Edits to a 66-residue minibinder against an XRE-family HTH regulator

The target is a DNA-binding transcriptional regulator, XRE-family HTH domain, from Lachnospiraceae.

Target sequence: MKNRYSDGVVTPQALEARHSIARQLRDTRHSLHITQEAVAERAGTKKSNISRMESGKYNPSLDFLVKVADSMGKKIDIQVN

Starting binder sequence: DDDSDDEIIIRIYDGNNEIFVLPLRLKDSPEIRRLLRELRRLLRNGSSREAIIDIVNKILDAIAKS

Co-folded model of the target and the binder:
Amino acid sequence: MKNRYSDGVVTPQALEARHSIARQLRDTRHSLHITQEAVAERAGTKKSNISRMESGKYNPSLDFLVKVADSMGKKIDIQVN
Amino acid sequence: DDDSDDEIIIRIYDGNNEIFVLPLRLKDSPEIRRLLRELRRLLRNGSSREAIIDIVNKILDAIAKS
């Protein structure tokens, strides 16, 4: 988001949205100094699912992202204007 | 009803502190307008978090299909 560049694909903002949230959650995990395995255990999922979310190569569901955020004590909130 | 730009704002909180904000401007389409009407209704009615998230997933998917 902060780097403005055209990547040449018809990638809608929604794909970038889920990836942006996933990147923030990865950064949060790093700042808390916890492992992917610890996050997975808290979220009730496999480590491989956390790794996939953080890789930027997949389209994680919003409910999965919420579950991961909850596992780290962070709350995802939705507002509409 | 075009007197405002439709936007979803996704926020992440640490307690009461907002640590991340992602505003999403929405493409105008009949499907997105219908989903936004439903989302606004769910938010007004204090509907479950699961129901709200499901509608937002549908909006995100609709934007991706654009």

Everything below, structures and changes in binding alike, is computed by a model that judges predicted interfaces; nothing here has been measured.

1. The first mutant takes the starting design as the running best and changes arginine 40 to valine. Arg40 sits on the binder's first helix, where it packs against the target's Val80 and its side chain hydrogen-bonds to the backbone of the target's Asn81. The modelled interaction gets much weaker, and the running best stays as it is. The model gives no reliable placement for the mutant, so its new contacts can't be read. A likely factor is that valine is greasy enough to sit near Val80 but has no polar group to replace the hydrogen bond to Asn81.

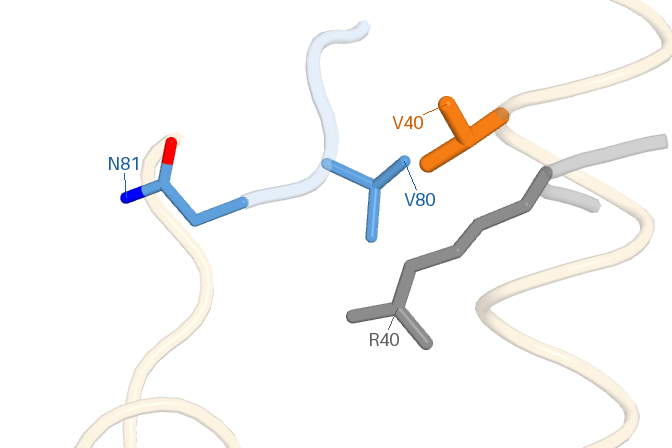
Arginine 40 to valine, with the mutant laid onto the earlier design's pose, near target Val80 and Asn81; the old side chain is gray, the new one orange and the target's residues blue. Dashes in these pictures mark polar contacts in a single prediction; the text follows the consensus of the predictions, so the two can differ.

2. This mutant changes isoleucine 9 to arginine. Ile9 is in the binder's first strand, which lies alongside a strand of the target, and its backbone pairs with the backbone of the target's Gln79. The predicted effect is close to neutral, so the edit is not carried forward. Arg9 keeps the same backbone pairing, and elsewhere the binder's Leu22 now packs on the target's Ile21. Since the contact here is made by the backbone, the side chain probably matters little, even when a greasy one becomes charged.

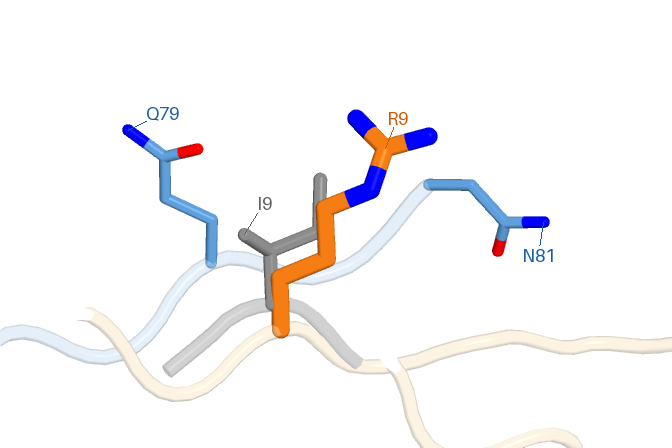
Isoleucine 9 to arginine, near target Gln79 and Asn81.

3. The edit is aspartate 14 to tyrosine, at the end of the binder's first strand. Asp14 packs on the target's Lys74 and forms a salt bridge with it. The modelled interaction weakens by a large margin, and the running best is unchanged. Tyr14 still packs on Lys74, and the binder's Ile19 joins it there, but the salt bridge is gone; the binder's Phe20 also loses its packing on the target's Ile21. The likeliest reason is charge: a neutral ring can cover a lysine but can't pair with it as an acid does.

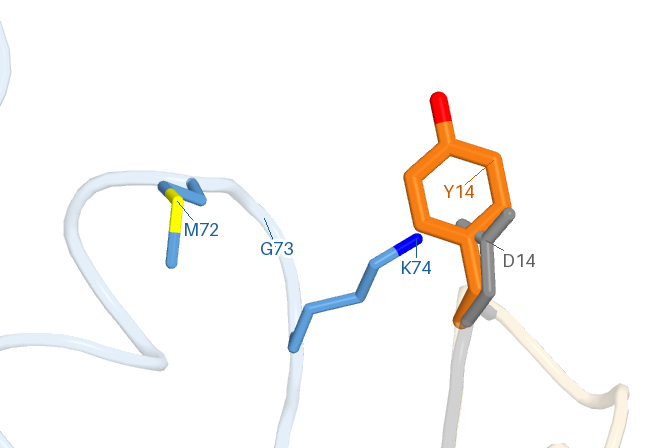
Aspartate 14 to tyrosine, near target Met72, Gly73 and Lys74.

4. Here lysine 65 becomes glutamate. Lys65 is next to last in the chain, at the end of the second helix, and has no steady contact with the target. The predicted effect is nil or too small to call, and the running best stays. Glu65 has no steady contact either. Reversing the charge seems to matter little at a position this far from the target.

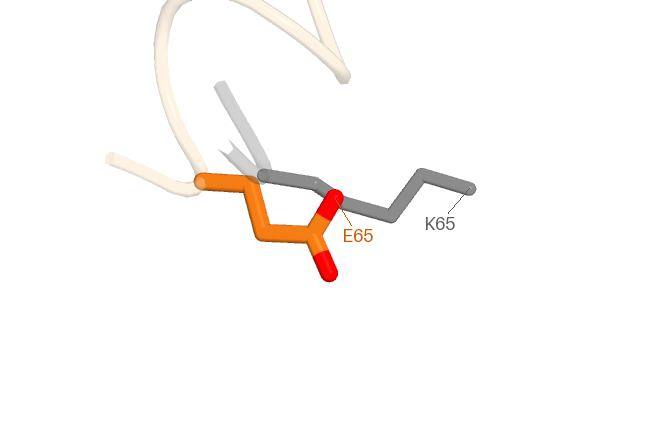
Lysine 65 to glutamate; no target residue is close enough to be drawn.

5. The same position is edited again, lysine 65 to leucine, which swaps a charged side chain for a greasy one. As before, the old residue has no steady contact with the target. The modelled interaction holds level, and the edit is dropped. Leu65 reaches nothing on the target, which fits the reading that this end of the helix lies outside the interface.

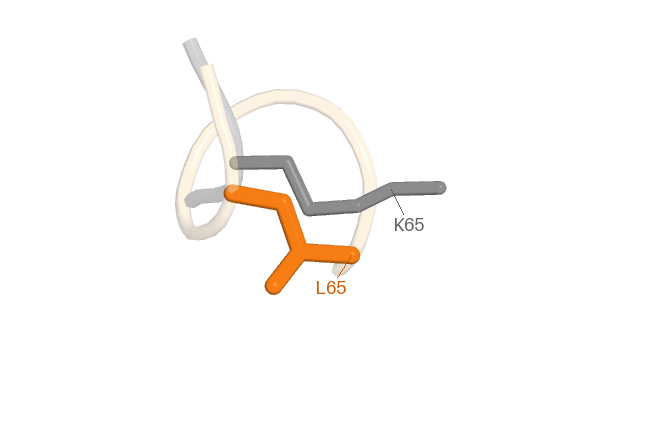
Lysine 65 to leucine, with the old binder laid onto the new pose; no target residue is close enough to be drawn.

6. This mutant changes asparagine 57 to glutamate, in the middle of the second helix. Asn57 hydrogen-bonds to the target's Arg18 through both its backbone and its side chain; the side chain also hydrogen-bonds to the backbone of the target's Leu62 and packs on that residue. The predicted effect is positive, and the mutant becomes the running best. Glu57 forms a salt bridge with Arg18, keeps the hydrogen bond to the backbone of Leu62, and packs on both Leu62 and the target's Ser61. Nearby, the binder's Ile53 trades packing on the target's Asp63 for packing on Ile78. A negative charge facing the arginine is the probable source of the gain.

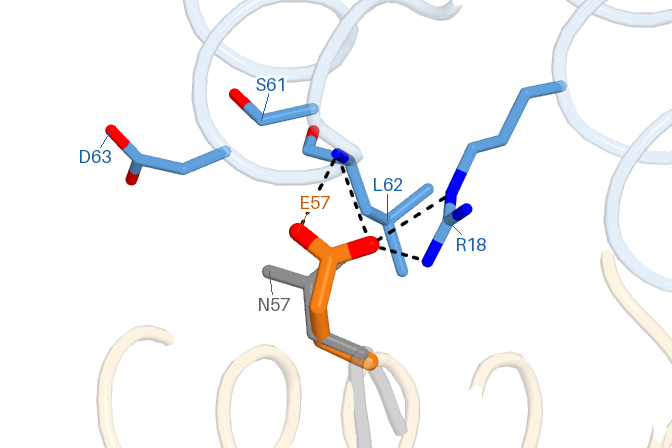
Asparagine 57 to glutamate, near target Arg18, Ser61, Leu62 and Asp63.

7. Position 40 comes up again, now on the design carrying Glu57: arginine 40 to histidine. Arg40 still packs on the target's Val80 and hydrogen-bonds to the backbone of Asn81. The modelled interaction gets weaker, though less drastically than with valine, and the running best stays. His40 keeps the packing on Val80 but loses the hydrogen bond, while the binder's Ile53 regains contact with the target's Asp63. Histidine is shorter than arginine, which may be why it fails to reach Asn81.

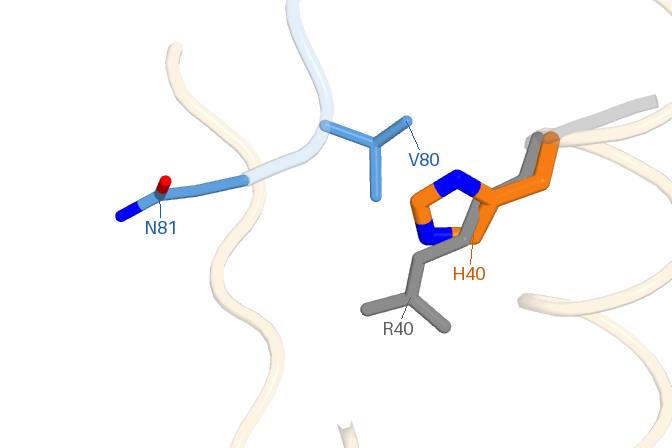
Arginine 40 to histidine, near target Val80 and Asn81.

8. The edit is isoleucine 10 to tyrosine, in the first strand. Ile10 packs on the target's Ile21 and Ile78, both greasy. The predicted effect is strongly negative, and the edit is rejected. Tyr10 keeps both neighbors and adds packing on the target's Leu62, so its own contacts don't explain the loss. Around it, though, the binder's Ile9 no longer packs on Gln79 and Ile53 no longer packs on Ile78. One possibility is that the larger side chain crowds its surroundings.

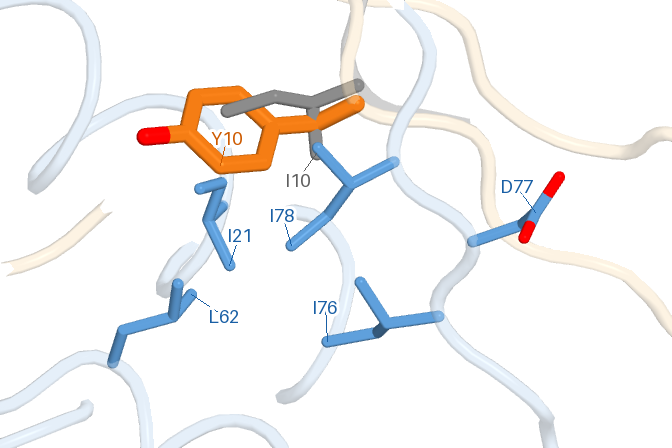
Isoleucine 10 to tyrosine, near target Ile21, Leu62, Ile76, Asp77 and Ile78.

9. Glutamate 57 to tyrosine is the next edit. In the running best, Glu57 holds the salt bridge with the target's Arg18, hydrogen-bonds to the backbone of Leu62, and packs on Ser61 and Leu62. The modelled interaction becomes far weaker, and Glu57 is kept. The model settles on no dependable arrangement for this mutant, so there are no new contacts to interpret. Tyrosine is bulky and lacks the acid's charge, and either trait could contribute.

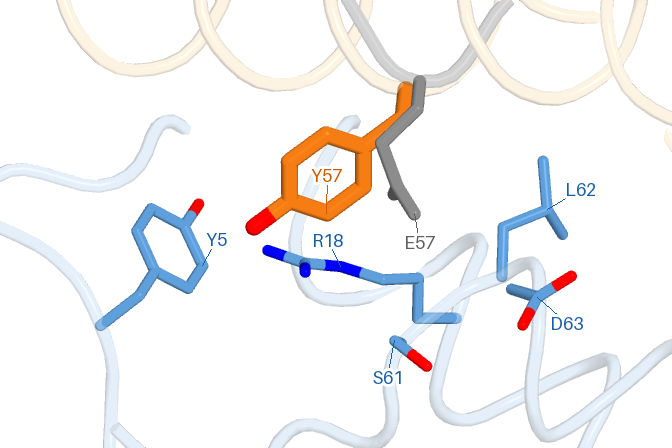
Glutamate 57 to tyrosine, near target Tyr5, Arg18, Ser61, Leu62 and Asp63.

10. In the second strand, leucine 22 is changed to histidine. Leu22 packs on the target's Ala17. The predicted effect is roughly zero, and the running best carries on without the edit. His22 still packs on Ala17 and also reaches the target's Glu16, while the binder's Leu24 loses its own packing on Ala17. The new contact and the lost one may offset each other; in any case, this spot seems to accept a more polar side chain.

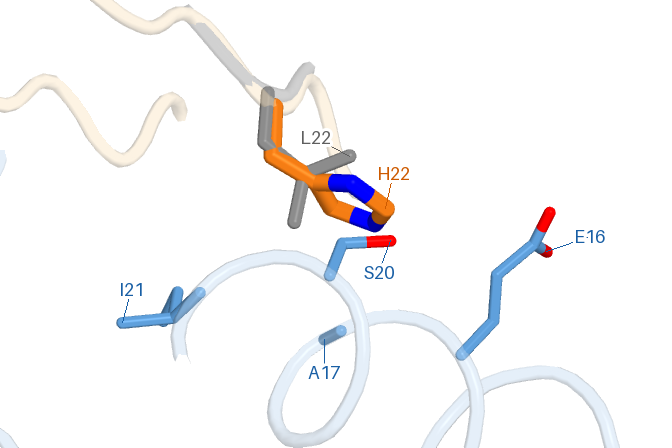
Leucine 22 to histidine, near target Glu16, Ala17, Ser20 and Ile21.

11. This mutant returns to position 57 with glutamate 57 to phenylalanine. What is at stake is again the salt bridge with the target's Arg18, the hydrogen bond to the backbone of Leu62, and the packing on Ser61 and Leu62. The modelled interaction weakens greatly, and the running best stands. Once more the predicted pose is too uncertain to read contacts from. Phenylalanine differs from tyrosine only in lacking the hydroxyl, so that group is unlikely to be the main problem; a large, uncharged ring in place of the acid is the more probable one.

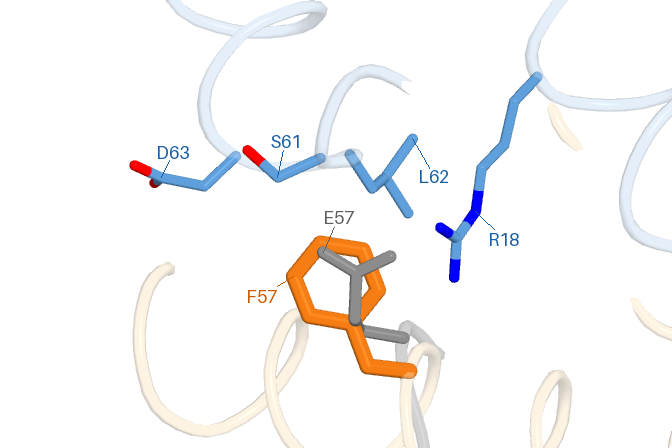
Glutamate 57 to phenylalanine, near target Arg18, Ser61, Leu62 and Asp63.

12. Isoleucine 10 is edited a second time, now to proline. The old residue packs on the target's Ile21 and Ile78 from the middle of the first strand. The predicted effect is negative and large, so Ile10 remains. No trustworthy pose comes out for the mutant. Proline fits poorly inside a strand, and this strand pairs with the target through its backbone, so a disturbed strand is a likely cause.

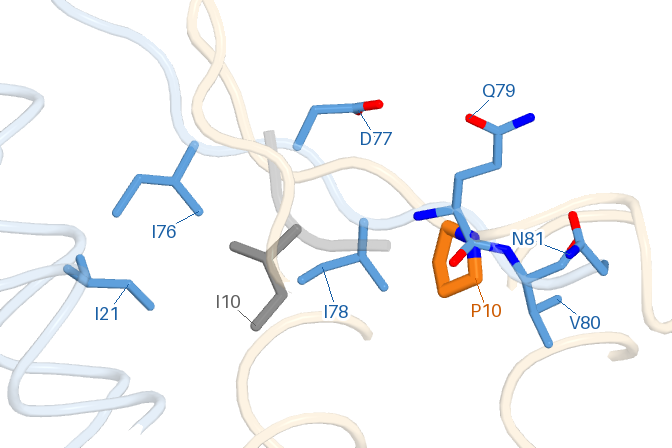
Isoleucine 10 to proline, with the mutant laid onto the earlier design's pose, near target Ile21, Ile76, Asp77, Ile78, Gln79, Val80 and Asn81.

13. Another edit at position 14 changes aspartate 14 to threonine. Asp14 packs on the target's Lys74 and forms a salt bridge with it. The modelled interaction gets much weaker, and the edit is not kept. Thr14 makes a hydrogen bond to Lys74 but no salt bridge. Farther away, Ile9 loses packing on Gln79, and Ile10 and Ile53 both lose packing on Ile78. As with tyrosine, a neutral residue that still touches the lysine does not make up for the acid, which again suggests that charge matters here.

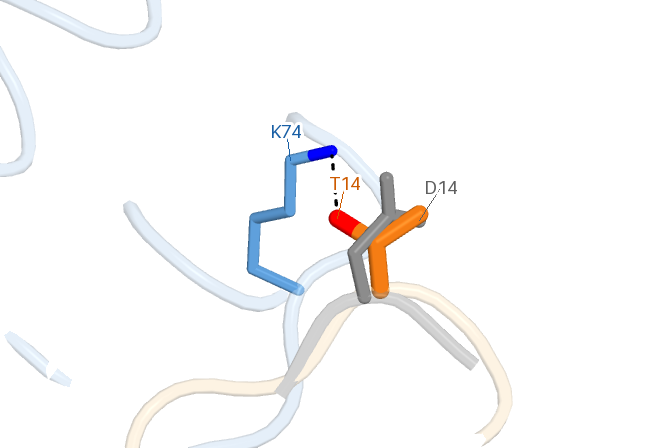
Aspartate 14 to threonine, near target Lys74.

14. Leucine 26 to isoleucine is a small change of shape in the loop after the second strand. Leu26 only grazes the target's Gln13. The predicted effect is neutral, and the running best stays. Ile26 has no steady contact with the target, and the binder's Leu22 now packs on the target's Ser20. With so little contact to begin with, there was probably little to lose.

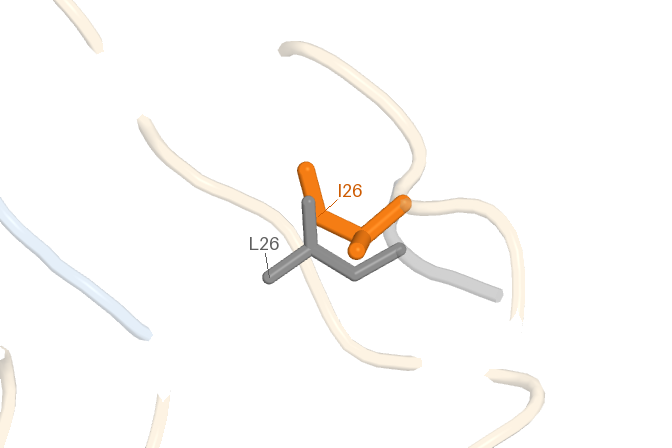
Leucine 26 to isoleucine; no target residue is close enough to be drawn.

15. Near the end of the first strand, tyrosine 13 is changed to isoleucine. Tyr13 pairs backbone to backbone with the target's Lys75, and it packs on the target's Asp77. The modelled interaction stays about as strong as before, and the edit is set aside. Ile13 keeps both contacts. Its neighbors shift: Arg11 exchanges a hydrogen bond to Gln79 for a salt bridge with Asp77, and Ile12 packs on Leu25 rather than Ile76. The aromatic ring seems dispensable, probably because the backbone pairing survives.

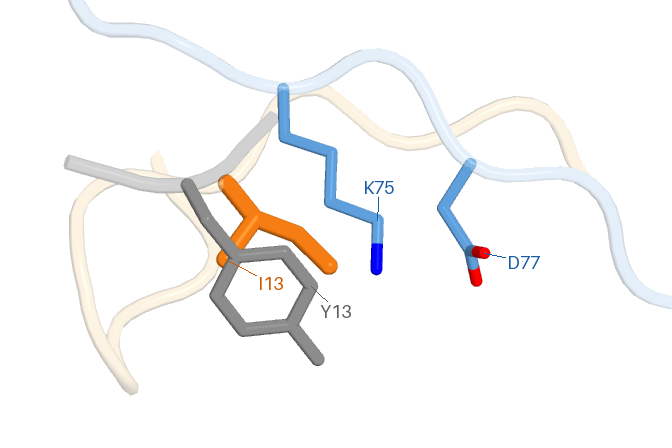
Tyrosine 13 to isoleucine, near target Lys75 and Asp77.

16. On the first helix, leucine 36 is changed to tyrosine. Leu36 makes only light contact with the target's Val80. The predicted effect is positive, and this mutant becomes the running best, carrying both Glu57 and Tyr36. Tyr36 packs on Val80 and hydrogen-bonds to the target's Asn81. The binder's Asp5 and Glu7 also gain backbone hydrogen bonds to Asn81, and Glu7 packs on it, while Ile9 gives up its packing on Gln79. Tyrosine probably suits the spot because its ring can cover the valine while its hydroxyl can bond to the polar asparagine.

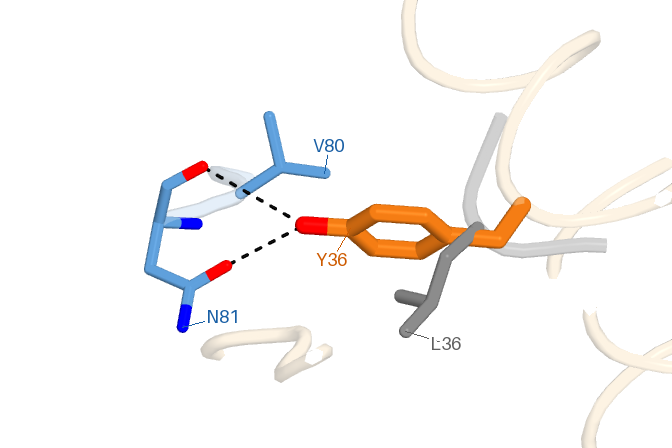
Leucine 36 to tyrosine, near target Val80 and Asn81.

17. The edit is isoleucine 19 to asparagine, at the start of the second strand. Ile19 lightly touches the target's Gln24, Thr28 and Lys74. The modelled interaction gets weaker, and the running best is unchanged. Asn19 has no steady contact of its own. The binder's Arg11 also loses its hydrogen bond to Gln79 and its packing there, and Tyr13 packs on Lys75 instead of Asp77. Trading a greasy side chain for a polar one may cost some cover at this edge, though the shifts elsewhere could matter as much.

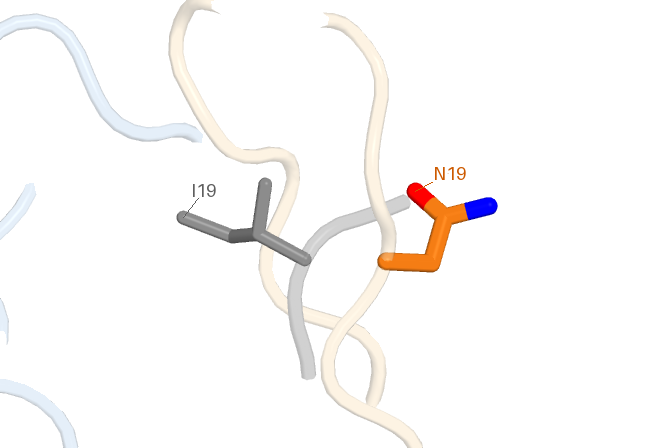
Isoleucine 19 to asparagine, with the old binder laid onto the new pose; no target residue is close enough to be drawn.

18. Leucine 24 to valine trims a greasy side chain in the second strand. Leu24 packs on the target's Ala17. The predicted effect is negligible, and the edit is not taken up. Val24 makes only light contact with Ala17 and Gln13, while the binder's Leu22 adds packing on the target's Ser20. The shorter side chain probably explains the looser contact, which seems to cost little here.

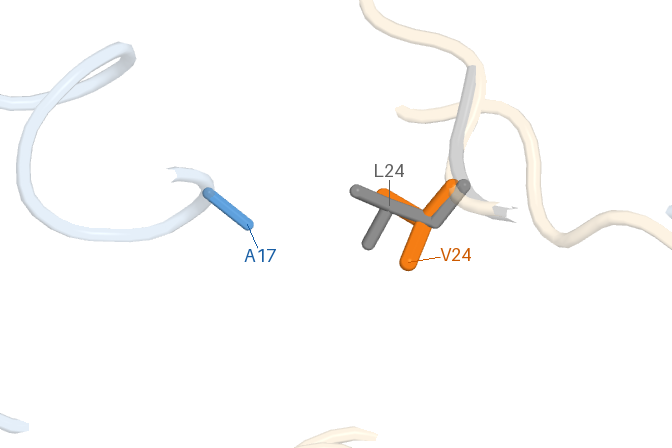
Leucine 24 to valine, with the old binder laid onto the new pose, near target Ala17.

The best design overall is the mutant from paragraph 16, which differs from the start by asparagine 57 to glutamate and leucine 36 to tyrosine. Its predicted binding is far stronger than that of the starting design.

Final binder sequence: DDDSDDEIIIRIYDGNNEIFVLPLRLKDSPEIRRLYRELRRLLRNGSSREAIIDIVEKILDAIAKS

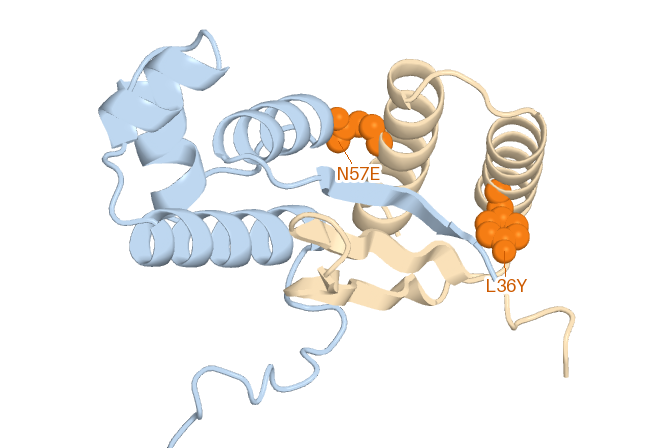
The whole final complex, with the target in pale blue, the binder in pale orange, and the side chains that differ from the start shown as orange spheres.

What this target wants from a binder

The predictions favor an acid at each of two places. Position 14 does best as aspartate, paired with the target's Lys74; tyrosine and threonine both touch that lysine and still fall far short. Position 57 does best as glutamate, facing the target's Arg18; asparagine is workable but weaker, and the large aromatic rings are strongly disfavored.

Around the target's Val80 and Asn81, the predictions favor side chains that combine cover with a hydrogen bond. Arginine at position 40 does this better than histidine or valine, and tyrosine at position 36 does it better than leucine.

In the first strand, position 10 favors isoleucine, set against the target's Ile21 and Ile78; tyrosine and proline both do badly, probably for different reasons. Positions 9 and 13 pair through their backbones and tolerate the one side-chain swap tried at each. Position 19 favors isoleucine over asparagine, though the cause is less clear.

Positions 22, 24, 26 and 65 leave the prediction about level under the edits tried, so they look like places to adjust other properties of the binder. Phe20, Arg49, Ile53, Val56 and Asp61 also contact the target in the model, but none of them was edited, so how much each matters remains open.